The target is an Actinomycetes protein containing an Activator of Hsp90 ATPase homologue 1/2-like C-terminal domain. Its site combines strands bearing hydrophobic side chains, loops rich in acidic residues, glycine and alanine, and helices that present a mix of aromatic and charged groups.

Target sequence: MTTPTPTGRHERRGTDDHLVWERTFRAPLDDVWASVTESDRLARWFGTWTGDPSDGFVTVQMNAEGDAAEPSRFEIRACDAPTHLAVDVVDEGGAWYLDLELRESDGTTTLRFAQRIHDVSIVEHTGPGWEWYLDRLVTSASGADPDDLDFDAYLAATHDHYRALQDTLTPDRPR

The starting design, a 64-residue minibinder: SNGFSIMAIFIFKYIRYSLNSYLKNGSLSKEEIERLKRIAKKYEHNEKLRKYYEELKKLFKKIE

Modelled complex:
């Protein structure tokens, strides 16, 4: 399957709205956890990190965005190894409020990834962005090369879906 | 500070894709083009995004 299909959906949690994705892995839970939390494993699909998590944050250098990405401080909101990681990244350019949960059943690990929609205008661009990054994670975990995944193909395949979600959440939209 | 969010790169890639699609098949309204200009302009003074912003400026010029 070479054409991406949009998988993110809106989910309301109390008074907050989230974009939510799920991915499945034919791998033990601890292996998927390592792919997200160990710097040399994370580097295969997202970036490296340095620092001491017990300080409440790590510094991440993303590596799939070419020379544009600067190191960013990822605040650790929760880390309940090996099943729950929540991180916040906030700067003057925007914010990510991210939750990741793992569960294992019958030799399959399911990852549930959520981003809080703090500003409706993020949906049209963060939707395709995480669609691509989460497939980079799955691809890297299978031993294939995540750099074979073309971001423009993800935009082409998924932008209507996320623009439609954004439109339904926009306050000015009549019901 | 000069602050930079990695999600700004997603924004620029989205705008670039949208403008290239417009140049190919006219898929955007004038209203949408102006919206994309306003979004991009928020980052015009960010030195770390200069390369992406200059690329977008060239595309906006082509559709004038």
């Amino acid at each position: 399957m070479t054409t991406p299909t949009p998988t993110g959906r809106h989910e309301r949690r109390g008074t907050d709205d989230h974009l939510v994705w799920e991915r499945t892995f034919r791998a033990p839970l601890d292996d998927v956890w390592a792919s997200v939390t160990e710097s040399d494993r994370l580097a295969r699909w997202f970036g490296t990190w340095t620092g001491d998590p017990s300080d409440g944050f790590v510094t991440v250098q993303m590596n799939a965005e070419g020379d544009a990405a600067e190191p960013s401080r990822f605040e650790i909101r929760a880390c309940d190894a090996p099943t729950h990681l929540a991180v916040d990244v906030v700067d003057e350019g925007g914010a990510w409020y991210l939750d990741l949960e793992l569960r294992e059943s019958d030799g399959t690990t399911t990852l549930r990834f959520a981003q809080r929609i703090h500003d409706v205008s993020i949906v049209e661009h963060t939707g395709p962005g995480w669609e691509w990054y989460l497939d980079r994670l799955v691809t890297s975990a299978s031993g294939a090369d995540p750099d074979d995944l073309d971001f423009d193909a993800y935009l082409a395949a998924t932008h209507d879906h996320y623009r439609a979600l954004q439109d339904t959440l926009t306050p000015d939209r009549p019901r | 500070s000069n602050g930079f969010s990695i999600m700004a790169i997603f924004i620029f890639k989205y705008i670039r894709y949208s403008l290239n699609s417009y140049l190919k098949n006219g898929s955007l309204s004038k209203e949408e083009i102006e919206r994309l200009k306003r979004i991009a302009k928020k980052y015009e003074h960010n030195e770390k995004l200069r390369k992406y912003y200059e690329e977008l400026k060239k595309l906006f010029k082509k559709i004038e």

All structures and outcomes here are computed, not measured, with each mutation assessed from a model of the complex.

In the starting model, the binder's first helix runs along the site, from the target's M62 and W96 to its L155 and A156. The binder's N-terminal loop meets the target loops around E70 and D91, while its second and third helices touch the edges. Each trial mutates the running best, which is initially this design.

Trial 1 is N2H/F4L, both in the binder's N-terminal loop. N2 has no stable partner, while F4 rests against the target's A68, A69 and E70. The pair ranks about level with the running best and is not kept. H2 also finds no partner, and L4 retains the alanines and adds a backbone hydrogen bond to target S72. Binder K48 gains a salt bridge to target E70. An aromatic ring seems optional at position 4.

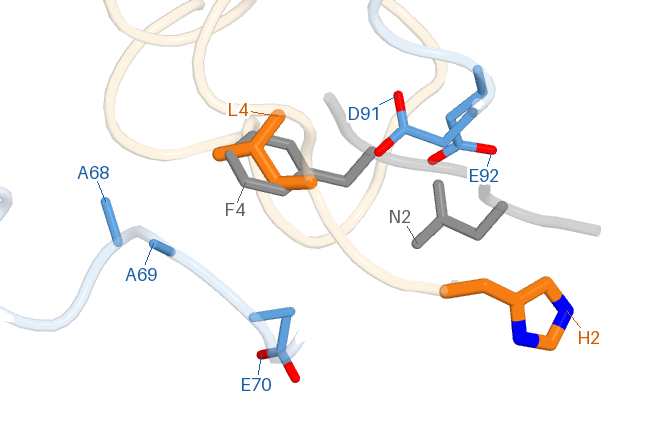
F4L and N2H near target A68, A69, E70, D91 and E92, with old side chains in gray, new ones in orange and target residues in blue. Each close-up shows one of several predicted models, with close polar atoms joined by dashes; the description keeps to bonds found in a majority of the models.

Trial 2, K48R, changes a lysine in the third helix that only grazes target E70. Predicted affinity is essentially unchanged, so lysine stays. The arginine lies against E70 and forms a salt bridge with it, but an ion pair at the rim may gain little when water competes for both charges.

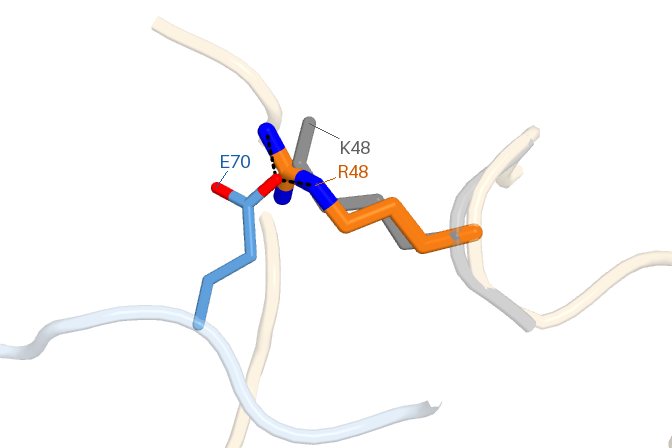
K48R beside target E70.

Trial 3, Y43F, removes the hydroxyl from a second-helix tyrosine that touches target G93 and hydrogen bonds to its backbone. The calculation has no real preference, and the running best stands. F43 makes no lasting contact with the target, which suggests that the tyrosine's interactions contribute little.

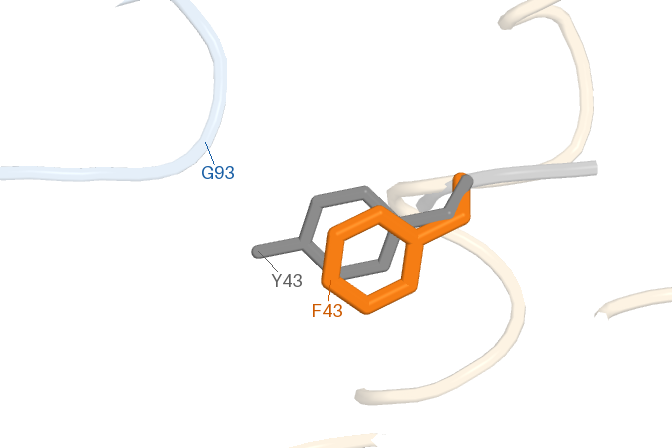
Y43F beside target G93.

Trial 4 is K13I/I39R. In the first helix, K13 forms a salt bridge with target E65 and leans on target F151; in the second, I39 just brushes target E124. This design ranks lower and is dropped. The model cannot place the binder reliably, so there are no new contacts to read. Losing the salt bridge could be responsible, as could disturbing the binder's helix packing with an arginine.

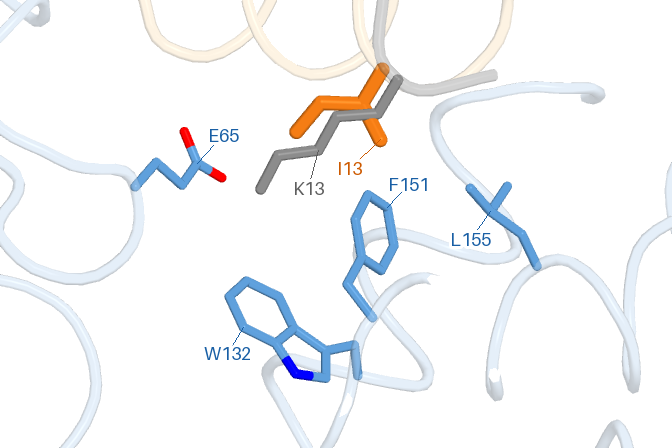
K13I with target E65, W132, F151 and L155.

Trial 5, N2V/K13R, changes the unengaged N2 and the same lysine that meets target E65 and F151. It scores on a par with the running best and is set aside. V2 remains free of the target. R13 preserves both of the lysine's interactions, reaches target W132 and hydrogen bonds to the backbone of target A64. Either long, positive side chain appears to serve here.

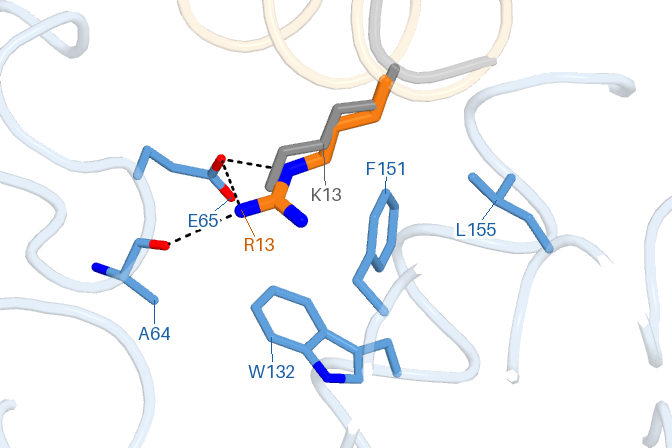
K13R with target A64, E65, W132, F151 and L155.

Trial 6, Y17Q, replaces a first-helix ring that lies against the target's L155 and A156. The mutation is predicted to diminish binding and is discarded. No dependable binding arrangement emerges. A flexible, polar glutamine probably covers this hydrophobic patch less well than a broad ring does.

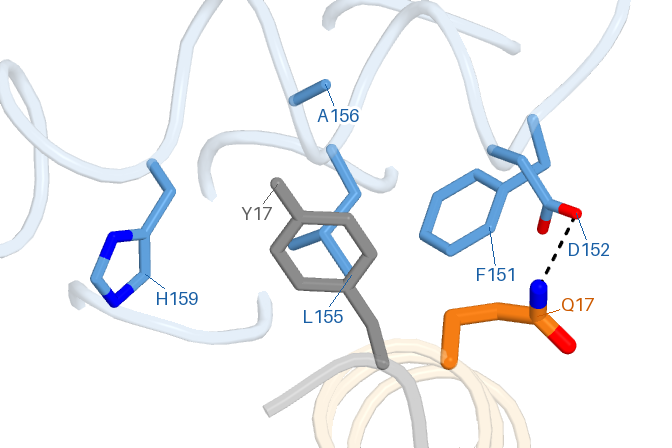
Y17Q with target F151, D152, L155, A156 and H159.

Trial 7, F4M, returns to the loop phenylalanine on target A68, A69 and E70. The ranking hardly moves, and F4 is retained. M4 interacts through backbone-to-backbone hydrogen bonds with A68 and E70. Such bonds need no particular side chain, which may help explain the tolerance at this position.

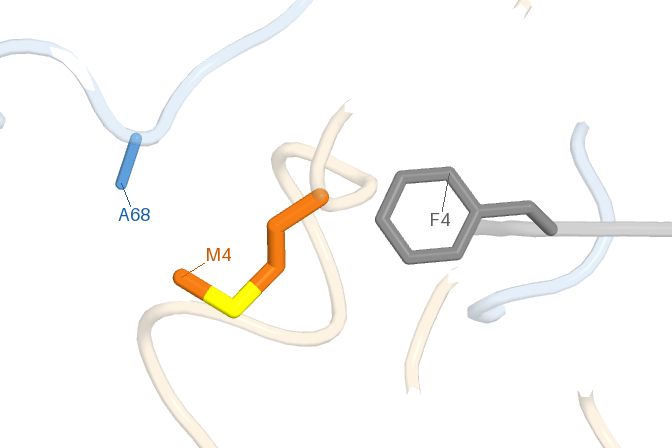
F4M near target A68, with the old binder laid onto the new pose.

Trial 8, F10Y, adds a hydroxyl to a first-helix ring nestled among the target's W96, H125, T126, G129 and Y133. Predicted affinity stays about the same, and the mutation is not adopted. The binder does shift, however: Y10 now touches target E65, W132 and F151 and hydrogen bonds to the backbone of target A64. Binder Y14 reaches target H159, while binder S5 and K13 lose their bonds to target D91 and E65, respectively. The hydroxyl may steer the ring toward a polar partner, with gains and losses roughly cancelling.

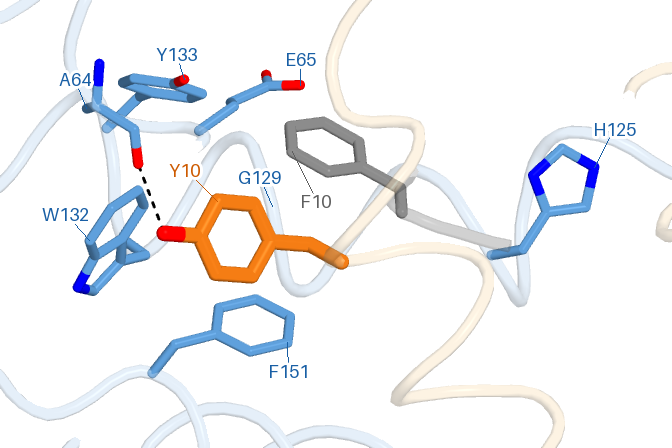
F10Y among target A64, E65, H125, G129, W132, Y133 and F151.

Trial 9, K48H, revisits the lysine at the fringe of target E70. The calculation neither favors nor disfavors it, leaving the running best in place. H48 contacts E70 and hydrogen bonds to it, and binder K51 gains a salt bridge to target D67. As with arginine, extra polar contacts along this edge seem to count for little.

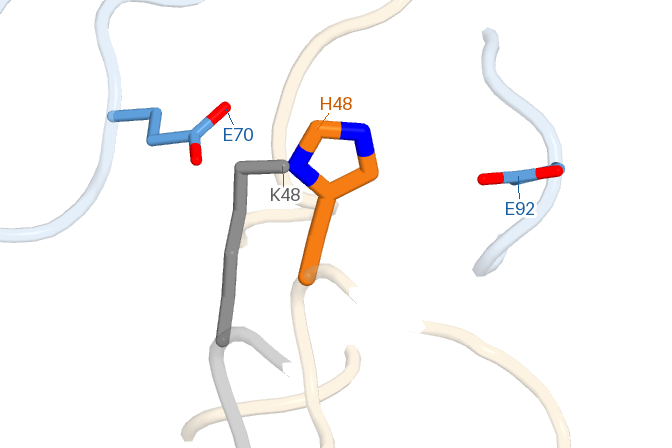
K48H with target E70 and E92.

Trial 10 is I11F/R35I. The first helix's I11 sits against target H125, and the second helix's R35 pairs with target E124 while lying near the like charge of target R163. The design scores below the running best and is rejected. Its placement on the target is uncertain. Phenylalanine might crowd H125, or isoleucine might leave E124 short of a polar partner, but the two effects cannot be separated.

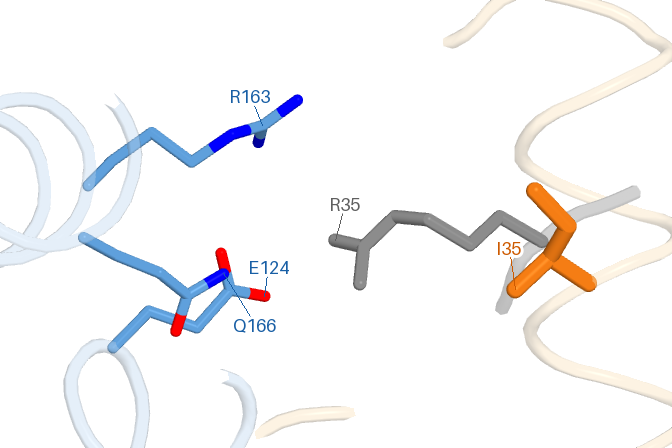
R35I with target E124, R163 and Q166.

Trial 11, F4I/Y43F, alters both the ring on target A68, A69 and E70 and the tyrosine bonded to target G93. It ranks much like the running best, and neither mutation is carried forward. I4 touches only A68, and F43 again disengages. Elsewhere, binder M7 picks up target V89 and binder F10 loses target H125. Both mutated positions again look forgiving.

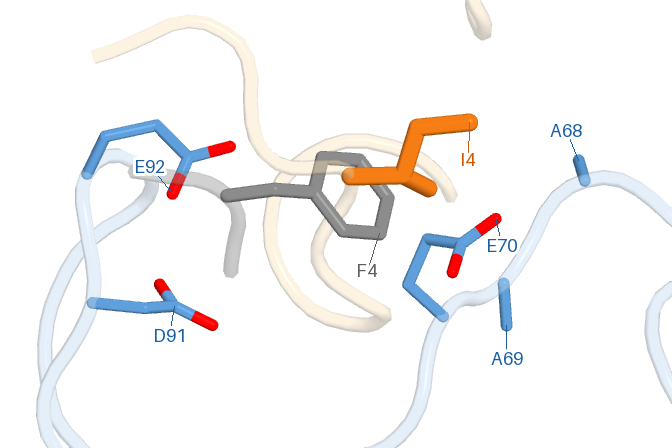
F4I with target A68, A69, E70, D91 and E92.

Trial 12, R35Y, puts a neutral ring in place of the arginine near target E124 and R163. There is no appreciable change in predicted binding, so R35 remains. Y35 hydrogen bonds to E124, while binder Y14 leaves E124 to touch target H159 and bond with R163. These new contacts, along with relief of the charge repulsion, may offset the lost salt bridge.

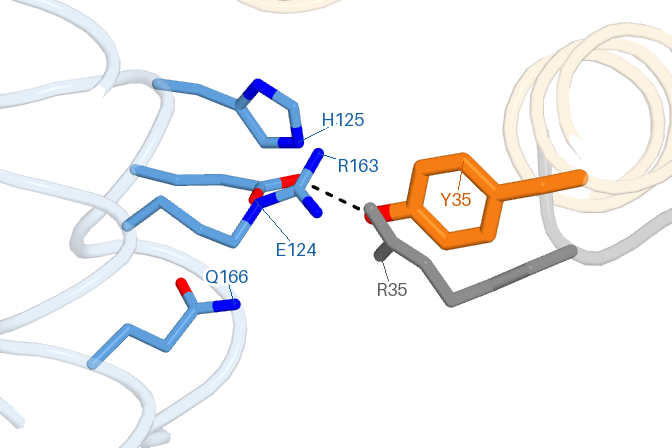
R35Y with target E124, H125, R163 and Q166.

Trial 13, R35P, replaces the same salt-bridge partner of target E124. It is disfavored by the calculation and goes no further. The model gives no trustworthy picture of the complex. Proline lacks a backbone NH and may distort the second helix, and unlike arginine or tyrosine it offers E124 no hydrogen bond.

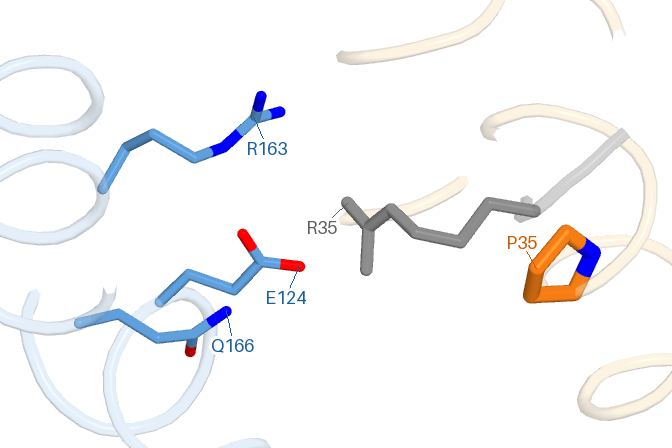
R35P with target E124, R163 and Q166.

Trial 14, G3K, changes an N-terminal loop glycine that has no persistent contact with the target. It ranks higher and becomes the running best. K3 itself only skims target E92, but its neighbors rearrange. The backbone hydrogen bond to target D91 passes from binder S5 to I6. S5 now lies against D91 and trades its packing on target G93 for a hydrogen bond to that residue's backbone, while binder I9 loses target E65. Replacing glycine may restrain the loop in a useful shape, and a positive charge may suit the acidic surroundings.

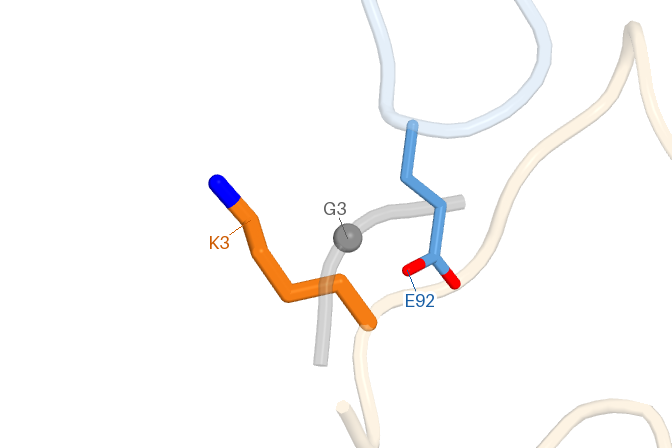
G3K beside target E92.

Trial 15 adds M7Y/Y14W to the G3K design, both in the first helix. Here M7 fits against the target's V89, D91 and the stretch from G93 to W96. Y14 touches target E124, H125 and H159 and hydrogen bonds to E124. Predicted affinity decreases, and both mutations are left behind. Y7 keeps G93 and G94 and reaches H125 but gives up the rest, and binder S5 loses its hold on D91 and G93. W14 adds target L155 and bonds to H159 instead of E124, while binder F10 gains target H125 and T126. A rigid ring may fit position 7 less well than flexible methionine, though W14 could also be responsible.

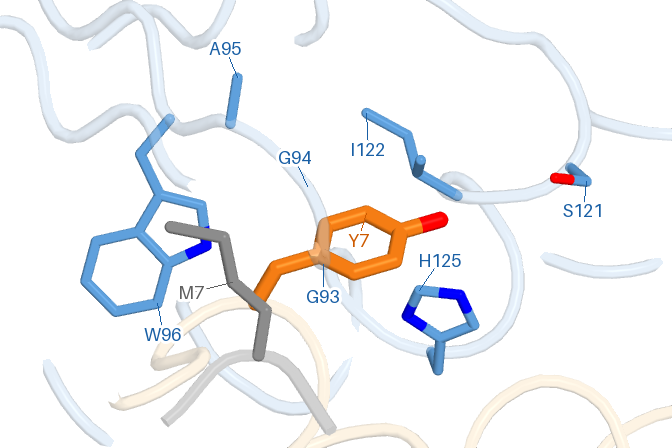
M7Y with target G93, G94, A95, W96, S121, I122 and H125.

Trial 16 makes F10W/E31K, also on the G3K design. F10 now contacts target E65, W96, G129 and Y133, and E31 in the second helix touches target P174. The pair is predicted to boost binding greatly and becomes the running best. W10 keeps W96, G129 and Y133, adds target T126 and W130, and hydrogen bonds to E65. Binder M7 gains a backbone hydrogen bond to target D91, while K31 has no steady partner. The indole plausibly fills the pocket more fully while offering its NH to E65, without the move seen with tyrosine. The charge reversal at 31 could also help against this acidic target, so neither mutation can take sole credit.

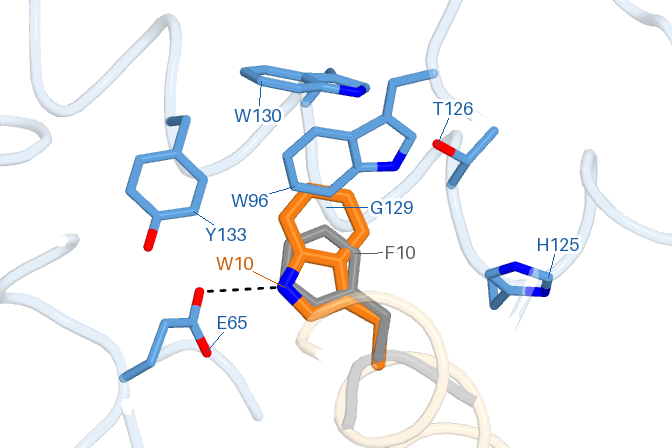
F10W among target E65, W96, H125, T126, G129, W130 and Y133.

The best design overall is G3K/F10W/E31K, which ranks far above the start and has a confidently predicted interface.

Final sequence: SNKFSIMAIWIFKYIRYSLNSYLKNGSLSKKEIERLKRIAKKYEHNEKLRKYYEELKKLFKKIE

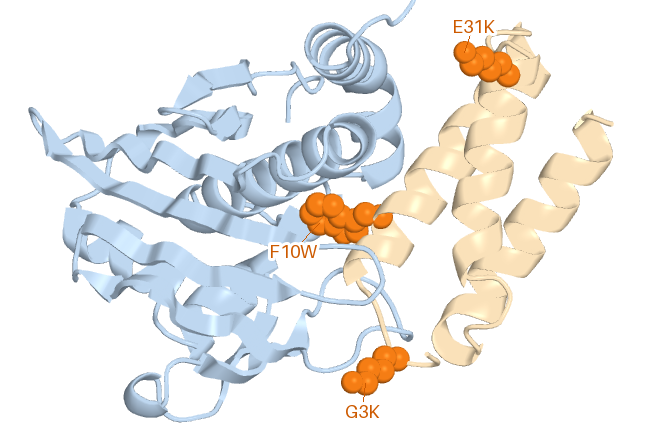
The whole final complex, with the target in pale blue, the binder in pale orange and the side chains changed by G3K/F10W/E31K as orange spheres.

Against this target, the predictions favor a binder whose first helix carries the interface. Hydrophobic I6 and flexible M7 cover the strands around target W96, and position 10 takes a large aromatic, with tryptophan in the top design both packing and bonding to target E65. Further along, the favored pattern has I11 and Y14 against target H125, lysine or arginine at 13 for E65, and tyrosine at 17 over target L155 and A156. In the N-terminal loop, lysine is preferred to glycine at 3, with binder residues 5 to 7 hydrogen bonding to target D91. Lysine at 31 belongs to the top design, though its own contribution is unknown. Position 35 accepts arginine or tyrosine, either of which can bond to target E124, and positions 4, 43 and 48 tolerate the substitutions tried without benefiting from them.

The calculations argue against glutamine at 17 and proline at 35. They also suggest caution with isoleucine at 13 or 35, arginine at 39 and bulkier rings at 7, 11 or 14, although each of those was disfavored only as part of a pair.